Editing a nanobody against a DUF1127 domain-containing protein

The target was a DUF1127 domain-containing protein from Paracoccaceae, possibly a single domain of it.

Target sequence: MTVLTHTHSKDATLLSRLHKATDALFDRIARYQMYRRTYNELNALTNRELADLGMHRSGIRRVALETARNV

Starting nanobody: QVQLQESGGGLVQAGGSLRLSCAASERLSSFYLVGWFRQGPGKEREFAAAIRISDGSTYYADSVKGRFTISRDNDKNTVYLQMNSLKPDDTAVYYCAAHQIVLKGFSSLERLYRYWGQGTQVTVSS

Predicted complex (target, then binder):
Amino acid sequence: MTVLTHTHSKDATLLSRLHKATDALFDRIARYQMYRRTYNELNALTNRELADLGMHRSGIRRVALETARNV
Amino acid sequence: QVQLQESGGGLVQAGGSLRLSCAASERLSSFYLVGWFRQGPGKEREFAAAIRISDGSTYYADSVKGRFTISRDNDKNTVYLQMNSLKPDDTAVYYCAAHQIVLKGFSSLERLYRYWGQGTQVTVSS
């Protein structure tokens, strides 16, 4: 005899949705942390060191945003 | 957490070859550059080779150019360093390193490399 228990399926689906929302939040936090870490590391370089990387200090924000997008 | 694990080090006679492997805990596409640094006895750590993951461009220190070849296998999340014509001066601990900072050019600046393996010893006997 087969008994279908839709209540257990609903609980599993809700738990799955909660996990996905939590993962999305942590992904946004990780991208922000990557941005801040990258910005701070590049901003700590001298202007000469930045020039050796092929960039100007005015480009640090763009590079940090671009780097964070890849997370 | 990003982890890099080197393997393939060992003892080899001068003129011999070794292939080092660096296995990443993430897809290689999450990195911008992956490469190898080495530190010989009593020396400072120096850049050896790197590969840009997006397009496969390779970069080599002058001291290894022509003898070392860096390559990758994206499906295995692994970067390789084929070392040929080894010399006693190549004796060092070889470190796999990676960074994610998207730059237009290449840089061997160590402090850009955010992730490091624990190193694998390569010893070349004469």
């Amino acid at each position: 005899m087969t008994v279908l228990t839709h209540t257990h399926s609903k609980d599993a689906t809700l738990l799955s949705r909660l996990h996905k929302a939590t993962d999305a939040l942590f992904d946004r936090i990780a991208r922000y942390q990557m941005y801040r870490r990258t910005y701070n590391e590049l901003n700590a370089l001298t202007n000469r060191e930045l020039a050796d990387l092929g960039m100007h200090r005015s480009g640090i924000r763009r590079v940090a945003l671009e780097t964070a997008r890849n997370v | 957490q990003v982890q890099l694990q080197e393997s393939g080090g060992g003892l080899v006679q001068a003129g011999g070859s070794l292939r080092l492997s660096c296995a990443a805990s993430e897809r290689l596409s999450s990195f911008y550059l992956v490469g190898w640094f080495r530190q010989g006895p009593g020396k400072e750590r120096e850049f050896a080779a790197a590969i840009r993951i997006s397009d496969g461009s390779t970069y080599y220190a002058d001291s290894v150019k022509g003898r070392f070849t860096i390559s990758r296998d994206n499906d295995k999340n692994t970067v390789y360093l084929q070392m040929n014509s080894l010399k006693p001066d190549d004796t060092a601990v070889y470190y796999c390193a990676a960074h994610q900072i998207v730059l237009k050019g290449f840089s061997s600046l160590e402090r850009l490399y955010r992730y490091w393996g624990q190193g694998t010893q390569v010893t070349v006997s004469s």

The nanobody (numbered sequentially along the chain) met a largely helical surface through CDR3. Its Ile101 packed on the target's Thr38 and Leu42, and its Leu112 on Leu53. Binder Val102 lay against the target's Glu66 and Thr67, with a backbone hydrogen bond to the latter. Binder Arg111 and Arg114 formed salt bridges with the target's Glu49 and Glu41, respectively.

All structures and binding outcomes here were computed, not measured. Each candidate was built on and compared with the best design so far, called the template.

The first edit was G105R, at a CDR3 glycine with no steady target contact. With it, binding was predicted to be far better. Arg105 hydrogen-bonded to the backbone of the target's Ala51 and packed on Leu53 and Gly54, while binder Arg111 gained a hydrogen bond to the target's Ala44 backbone. The long side chain probably anchored CDR3 where glycine could not reach. This became the template.

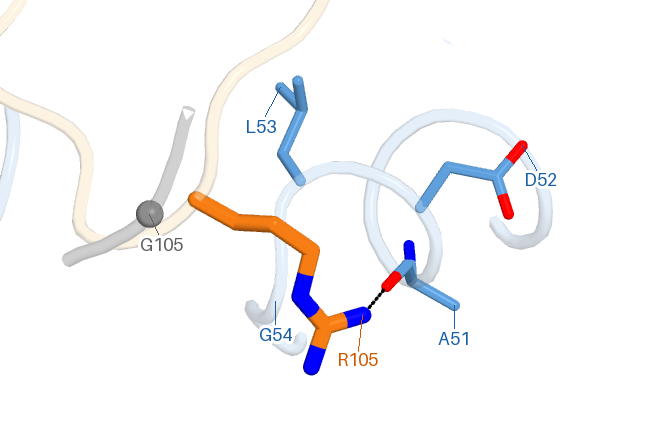
G105R near the target's Ala51 to Gly54, with the old residue gray, the new side chain orange and target residues blue. Only one of the repeated predictions is pictured each time, with dashes for its possible hydrogen bonds; the text goes by what most predictions agree on, which may be fewer bonds.

R105Y and R114D replaced that arginine and Arg114, which bridged to the target's Glu41 while resting against the like-charged Arg37. For this variant, predicted affinity declined sharply. No reliable pose emerged. Losing both arginines' polar contacts may have been responsible, though their shares could not be separated.

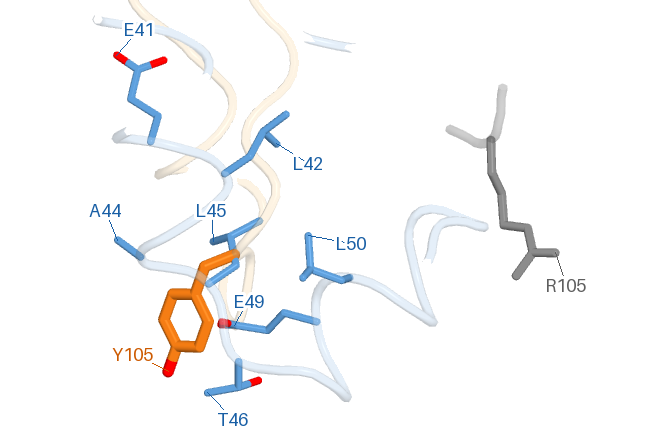
R105Y overlaid on the template's pose, near the target's Glu41, Leu45 and Glu49.

R114D was then tried alone, at the same site beside the target's Arg37 and Glu41. The target was expected to find this a much looser partner. The pose was again uncertain, so this edit was damaging by itself. Aspartate may have been too short to pack on Arg37, and repelled by Glu41.

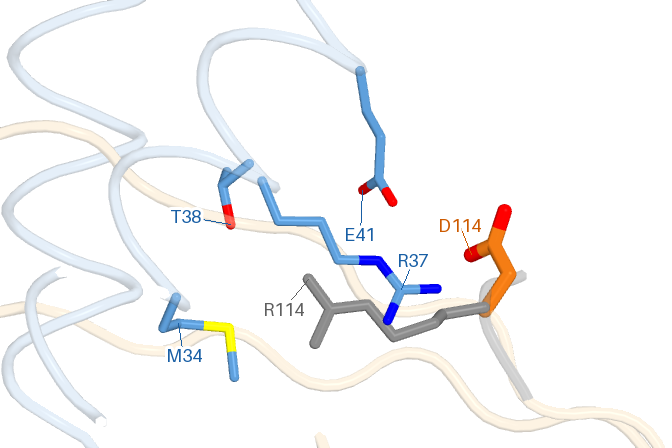
R114D overlaid on the template's pose, near the target's Met34, Arg37, Thr38 and Glu41.

L109D changed a CDR3 leucine resting on the target's Leu45, and R114K shortened the basic residue beside the target's Arg37 and Glu41. Predicted engagement faded greatly, and the binder could not be placed with confidence. A carboxylate against leucine was a plausible cost, but lysine may also have contributed.

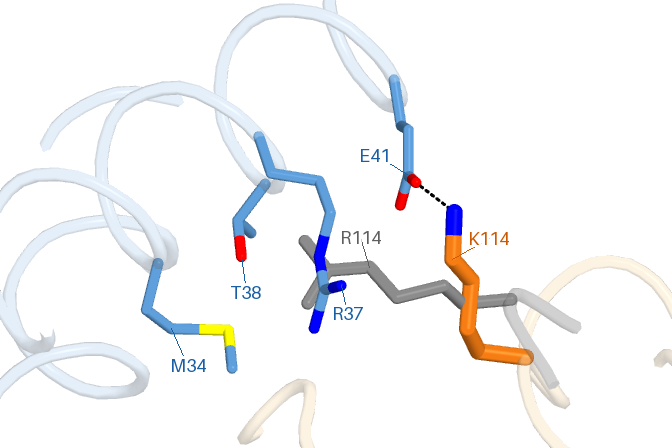
R114K beside the target's Met34, Arg37, Thr38 and Glu41.

Y32F in CDR1 and K104E in CDR3 altered residues with no steady hold on the target. With both made, binding was predicted to be better. Neither new side chain made steady contact either, so the contacts did not explain the gain. Both edits entered the template.

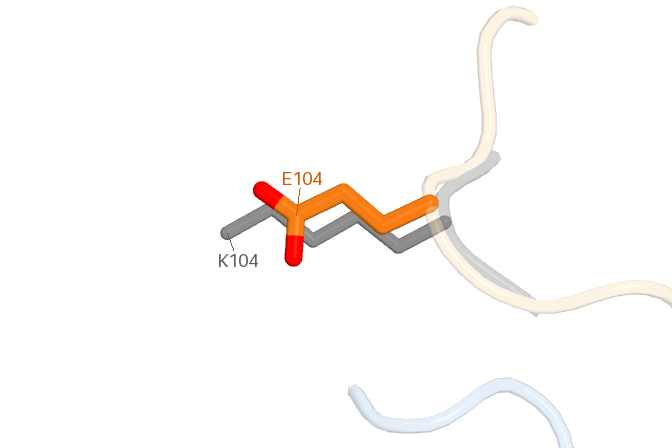
K104E, with no target residue close enough to draw.

L33A in CDR1 and S108T in CDR3 likewise changed residues without lasting target contacts. For this candidate, computed affinity improved. The new residues stayed off the target, but binder Leu112 now reached the target's Leu42 and Leu45 as well as Leu53. One or both edits may have helped CDR3 settle onto this hydrophobic patch. The pair was carried forward.

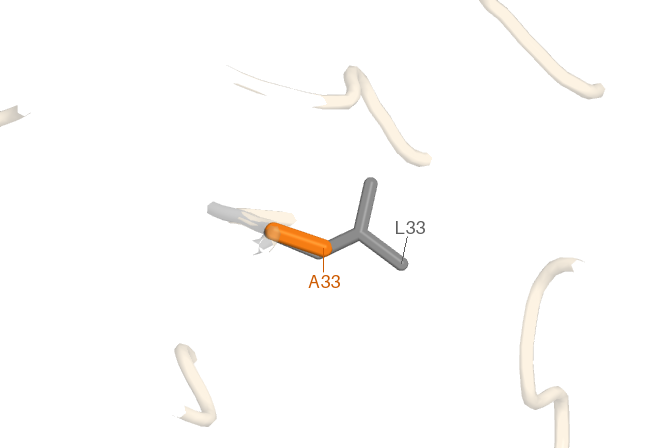
L33A, with no target residue within drawing range.

L112R replaced the binder leucine on that patch, together with R114K, where the template's arginine still packed on the target's Arg37 but no longer bridged to Glu41. The modelled target found this a far looser partner, with no dependable pose. Burying a charge among leucines was probably costly, although R114K was never tested alone.

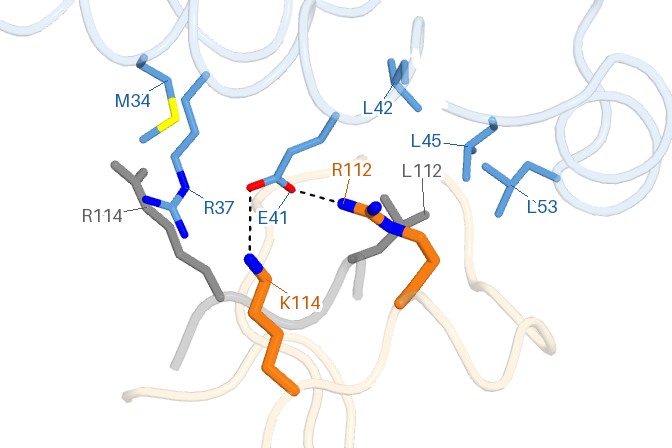
L112R and R114K near the target's Arg37, Glu41, Leu42, Leu45 and Leu53.

S107G removed a serine side chain that grazed the target's Leu53, and L112E replaced the binder leucine contacting Leu42, Leu45 and Leu53. Engagement was predicted to fade steeply. No convincing complex formed in the model. Glutamate likely suited the hydrophobic patch poorly, and glycine may have loosened the loop.

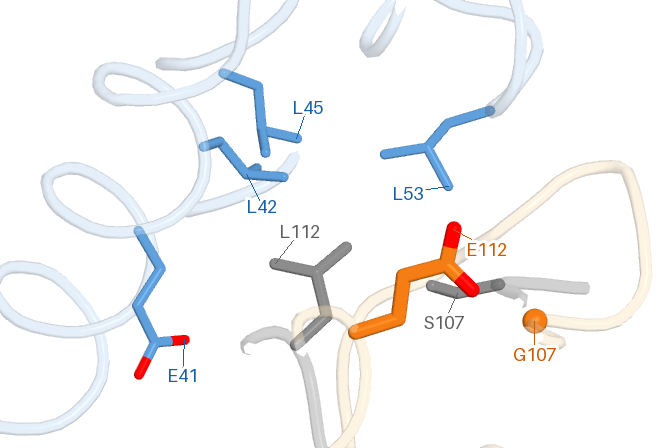
L112E and S107G near the target's Glu41, Leu42, Leu45 and Leu53.

F106D changed a CDR3 phenylalanine that only brushed the target's Leu53. With this edit, predicted binding was far poorer, and the pose was unresolved. So light a contact hardly explained the loss; the ring may instead have supported the loop's shape.

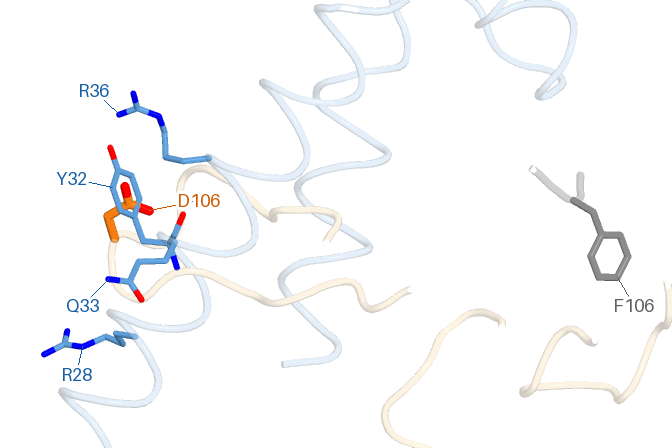
F106D overlaid on the template's pose, with the target's Arg28, Tyr32, Gln33 and Arg36.

R114E reversed the binder's charge next to the target's Arg37. For this variant, predicted affinity declined, even though Glu114 formed a salt bridge with Arg37. As with aspartate, the target's nearby Glu41 may have disfavored an acid, and the new bridge apparently did not make up for losing arginine's packing.

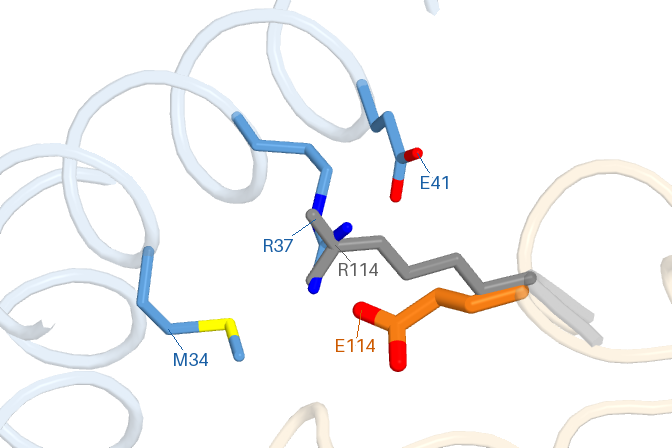
R114E beside the target's Met34, Arg37 and Glu41.

R105K replaced the arginine that by now hydrogen-bonded to the backbone of the target's Ala51 and Asp52 and packed on Leu53 and Gly54. The target was expected to find this an essentially unchanged partner. Lys105 kept the packing without the hydrogen bonds, suggesting that a long, positive side chain mattered more than those bonds. The template kept arginine.

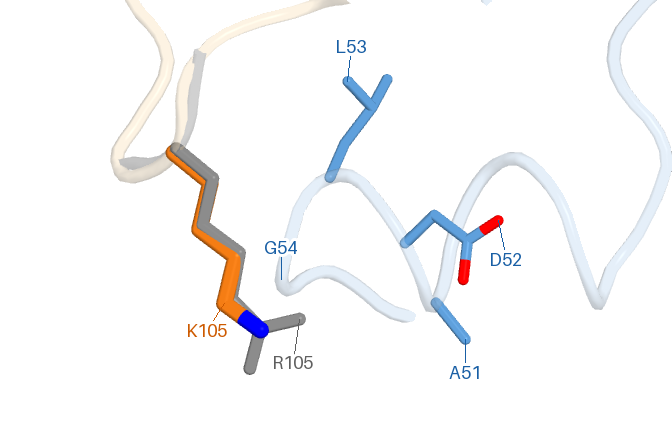
R105K beside the target's Ala51, Asp52, Leu53 and Gly54.

S107Y enlarged the binder serine at the edge of the target's Leu53. Modelled engagement faded strongly. Tyr107 packed on Leu53 and binder Arg114 gained a hydrogen bond to the target's Thr38, but Arg105 lost its bond to the target's Ala51, and Leu112 lost the target's Leu45. The ring probably pushed the loop out of its earlier fit.

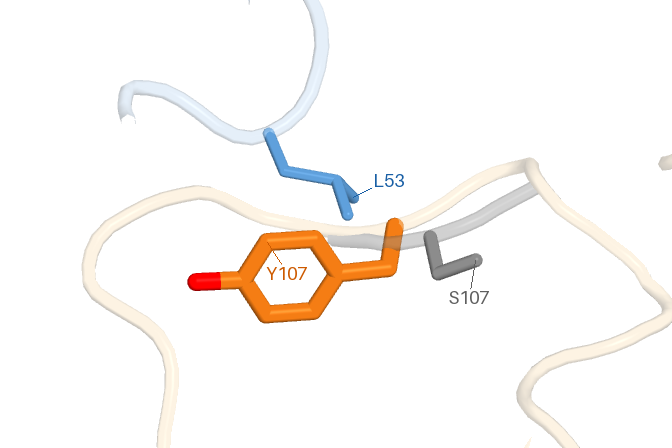
S107Y beside the target's Leu53.

I101S and R114Y changed the binder residues packing on the target's Thr38 and Arg37, respectively. With both made, binding was predicted to be much poorer. The model gave no trustworthy pose. Serine offered less nonpolar surface and tyrosine less flexibility, and either could have mattered.

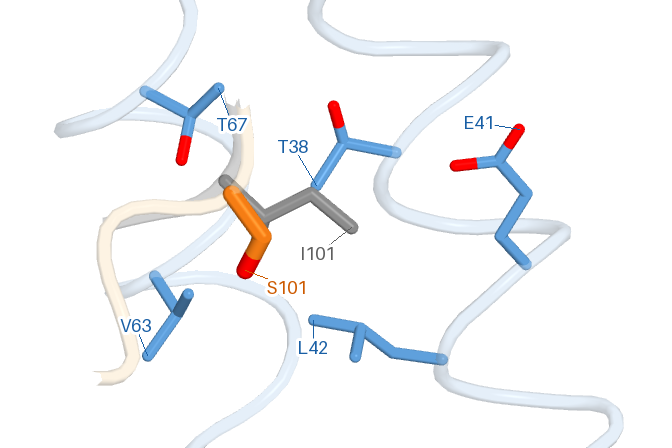
I101S overlaid on the template's pose, near the target's Thr38, Leu42, Val63 and Thr67.

R105W and L112F put aromatic rings in place of the arginine along the target's Ala51 to Gly54 and the leucine on its hydrophobic patch. Computed affinity declined sharply, and no pose was well defined. Tryptophan gave up the positive charge, while phenylalanine may have been too bulky despite being nonpolar.

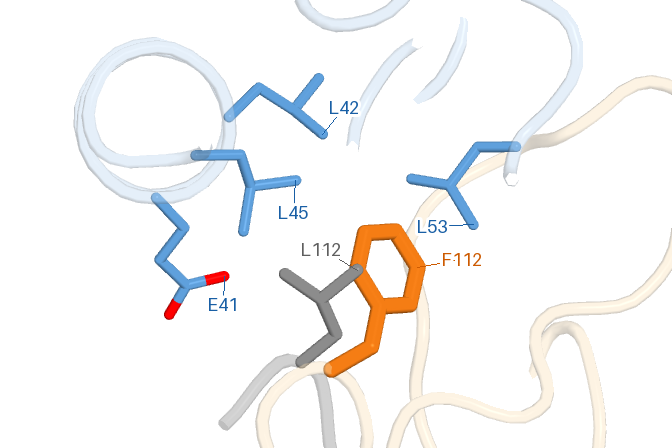
L112F near the target's Glu41, Leu42, Leu45 and Leu53.

I101L reshaped the side chain on the target's Thr38, and F106N replaced the ring skimming the target's Leu53. The target was predicted to find this a far looser partner. Placement was uncertain. The result echoed F106D, consistent with a need for the ring, but an effect of I101L could not be excluded.

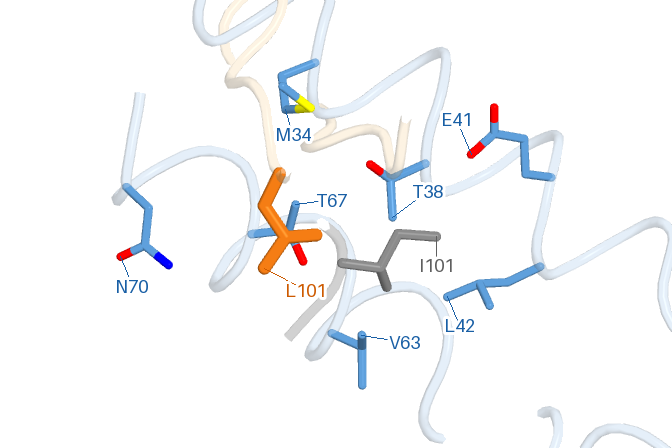
I101L overlaid on the template's pose, near the target's Thr38, Leu42, Val63 and Thr67.

R105D and S107D introduced acids at the arginine along the target's Ala51 to Gly54 and the serine grazing its Leu53. Predicted engagement faded greatly. Asp107 packed on Leu53, but Asp105 had no steady contact, and binder Leu112 lost the target's Leu42 and Leu45. Short, negative side chains probably suited a region containing the target's Glu49 and Asp52 poorly.

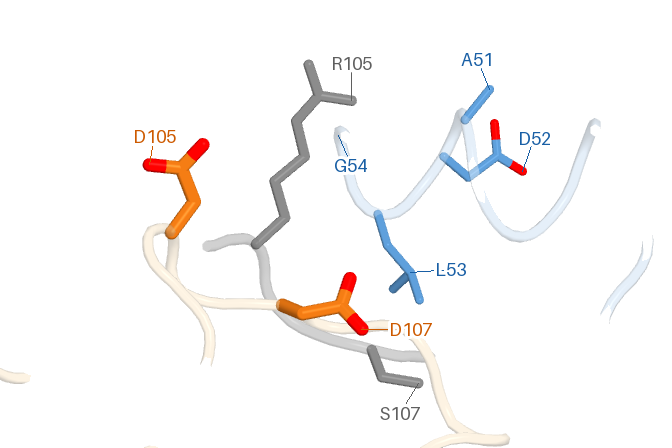
R105D and S107D beside the target's Ala51, Asp52, Leu53 and Gly54.

The best design carried Y32F, L33A, K104E, G105R and S108T. It was predicted to bind far better than the start, with a confidently modelled interface.

Final nanobody: QVQLQESGGGLVQAGGSLRLSCAASERLSSFFAVGWFRQGPGKEREFAAAIRISDGSTYYADSVKGRFTISRDNDKNTVYLQMNSLKPDDTAVYYCAAHQIVLERFSTLERLYRYWGQGTQVTVSS

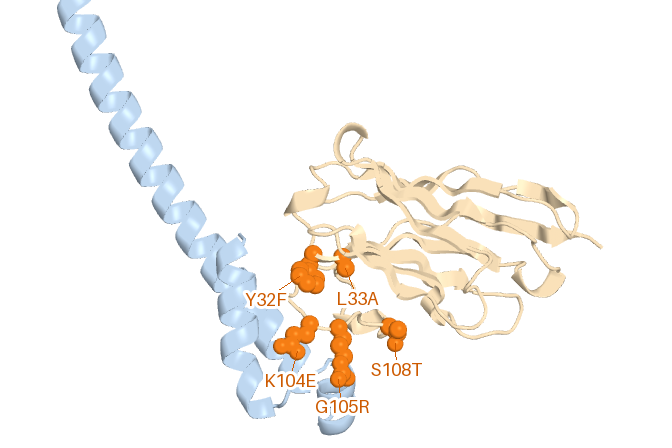
The final complex, with the target pale blue, the binder pale orange and side chains differing from the start as orange spheres.

The predictions favored a CDR3 covering the target's Leu42, Leu45 and Leu53 with aliphatic side chains, here Leu112, helped by Leu109 and Leu103. Along the same loop, Gln100 rested on the target's Met34, Ile101 on Thr38, and Val102 on Glu66 and Thr67. They also favored a long, basic residue at binder position 105, either arginine or lysine, and arginine at 114 despite the target's neighboring Arg37. Binder Arg111, never edited, kept its salt bridge to the target's Glu49.

The models argued against acids at binder positions 106 and 114 and a bulky ring at 107. Charged or aromatic residues at 112, acidic or aromatic ones at 105, an acid at 109 and changes at 101 also fared badly, though only in paired edits. Some predicted gains came from residues off the interface, so positions that may shape the loop deserved attention too.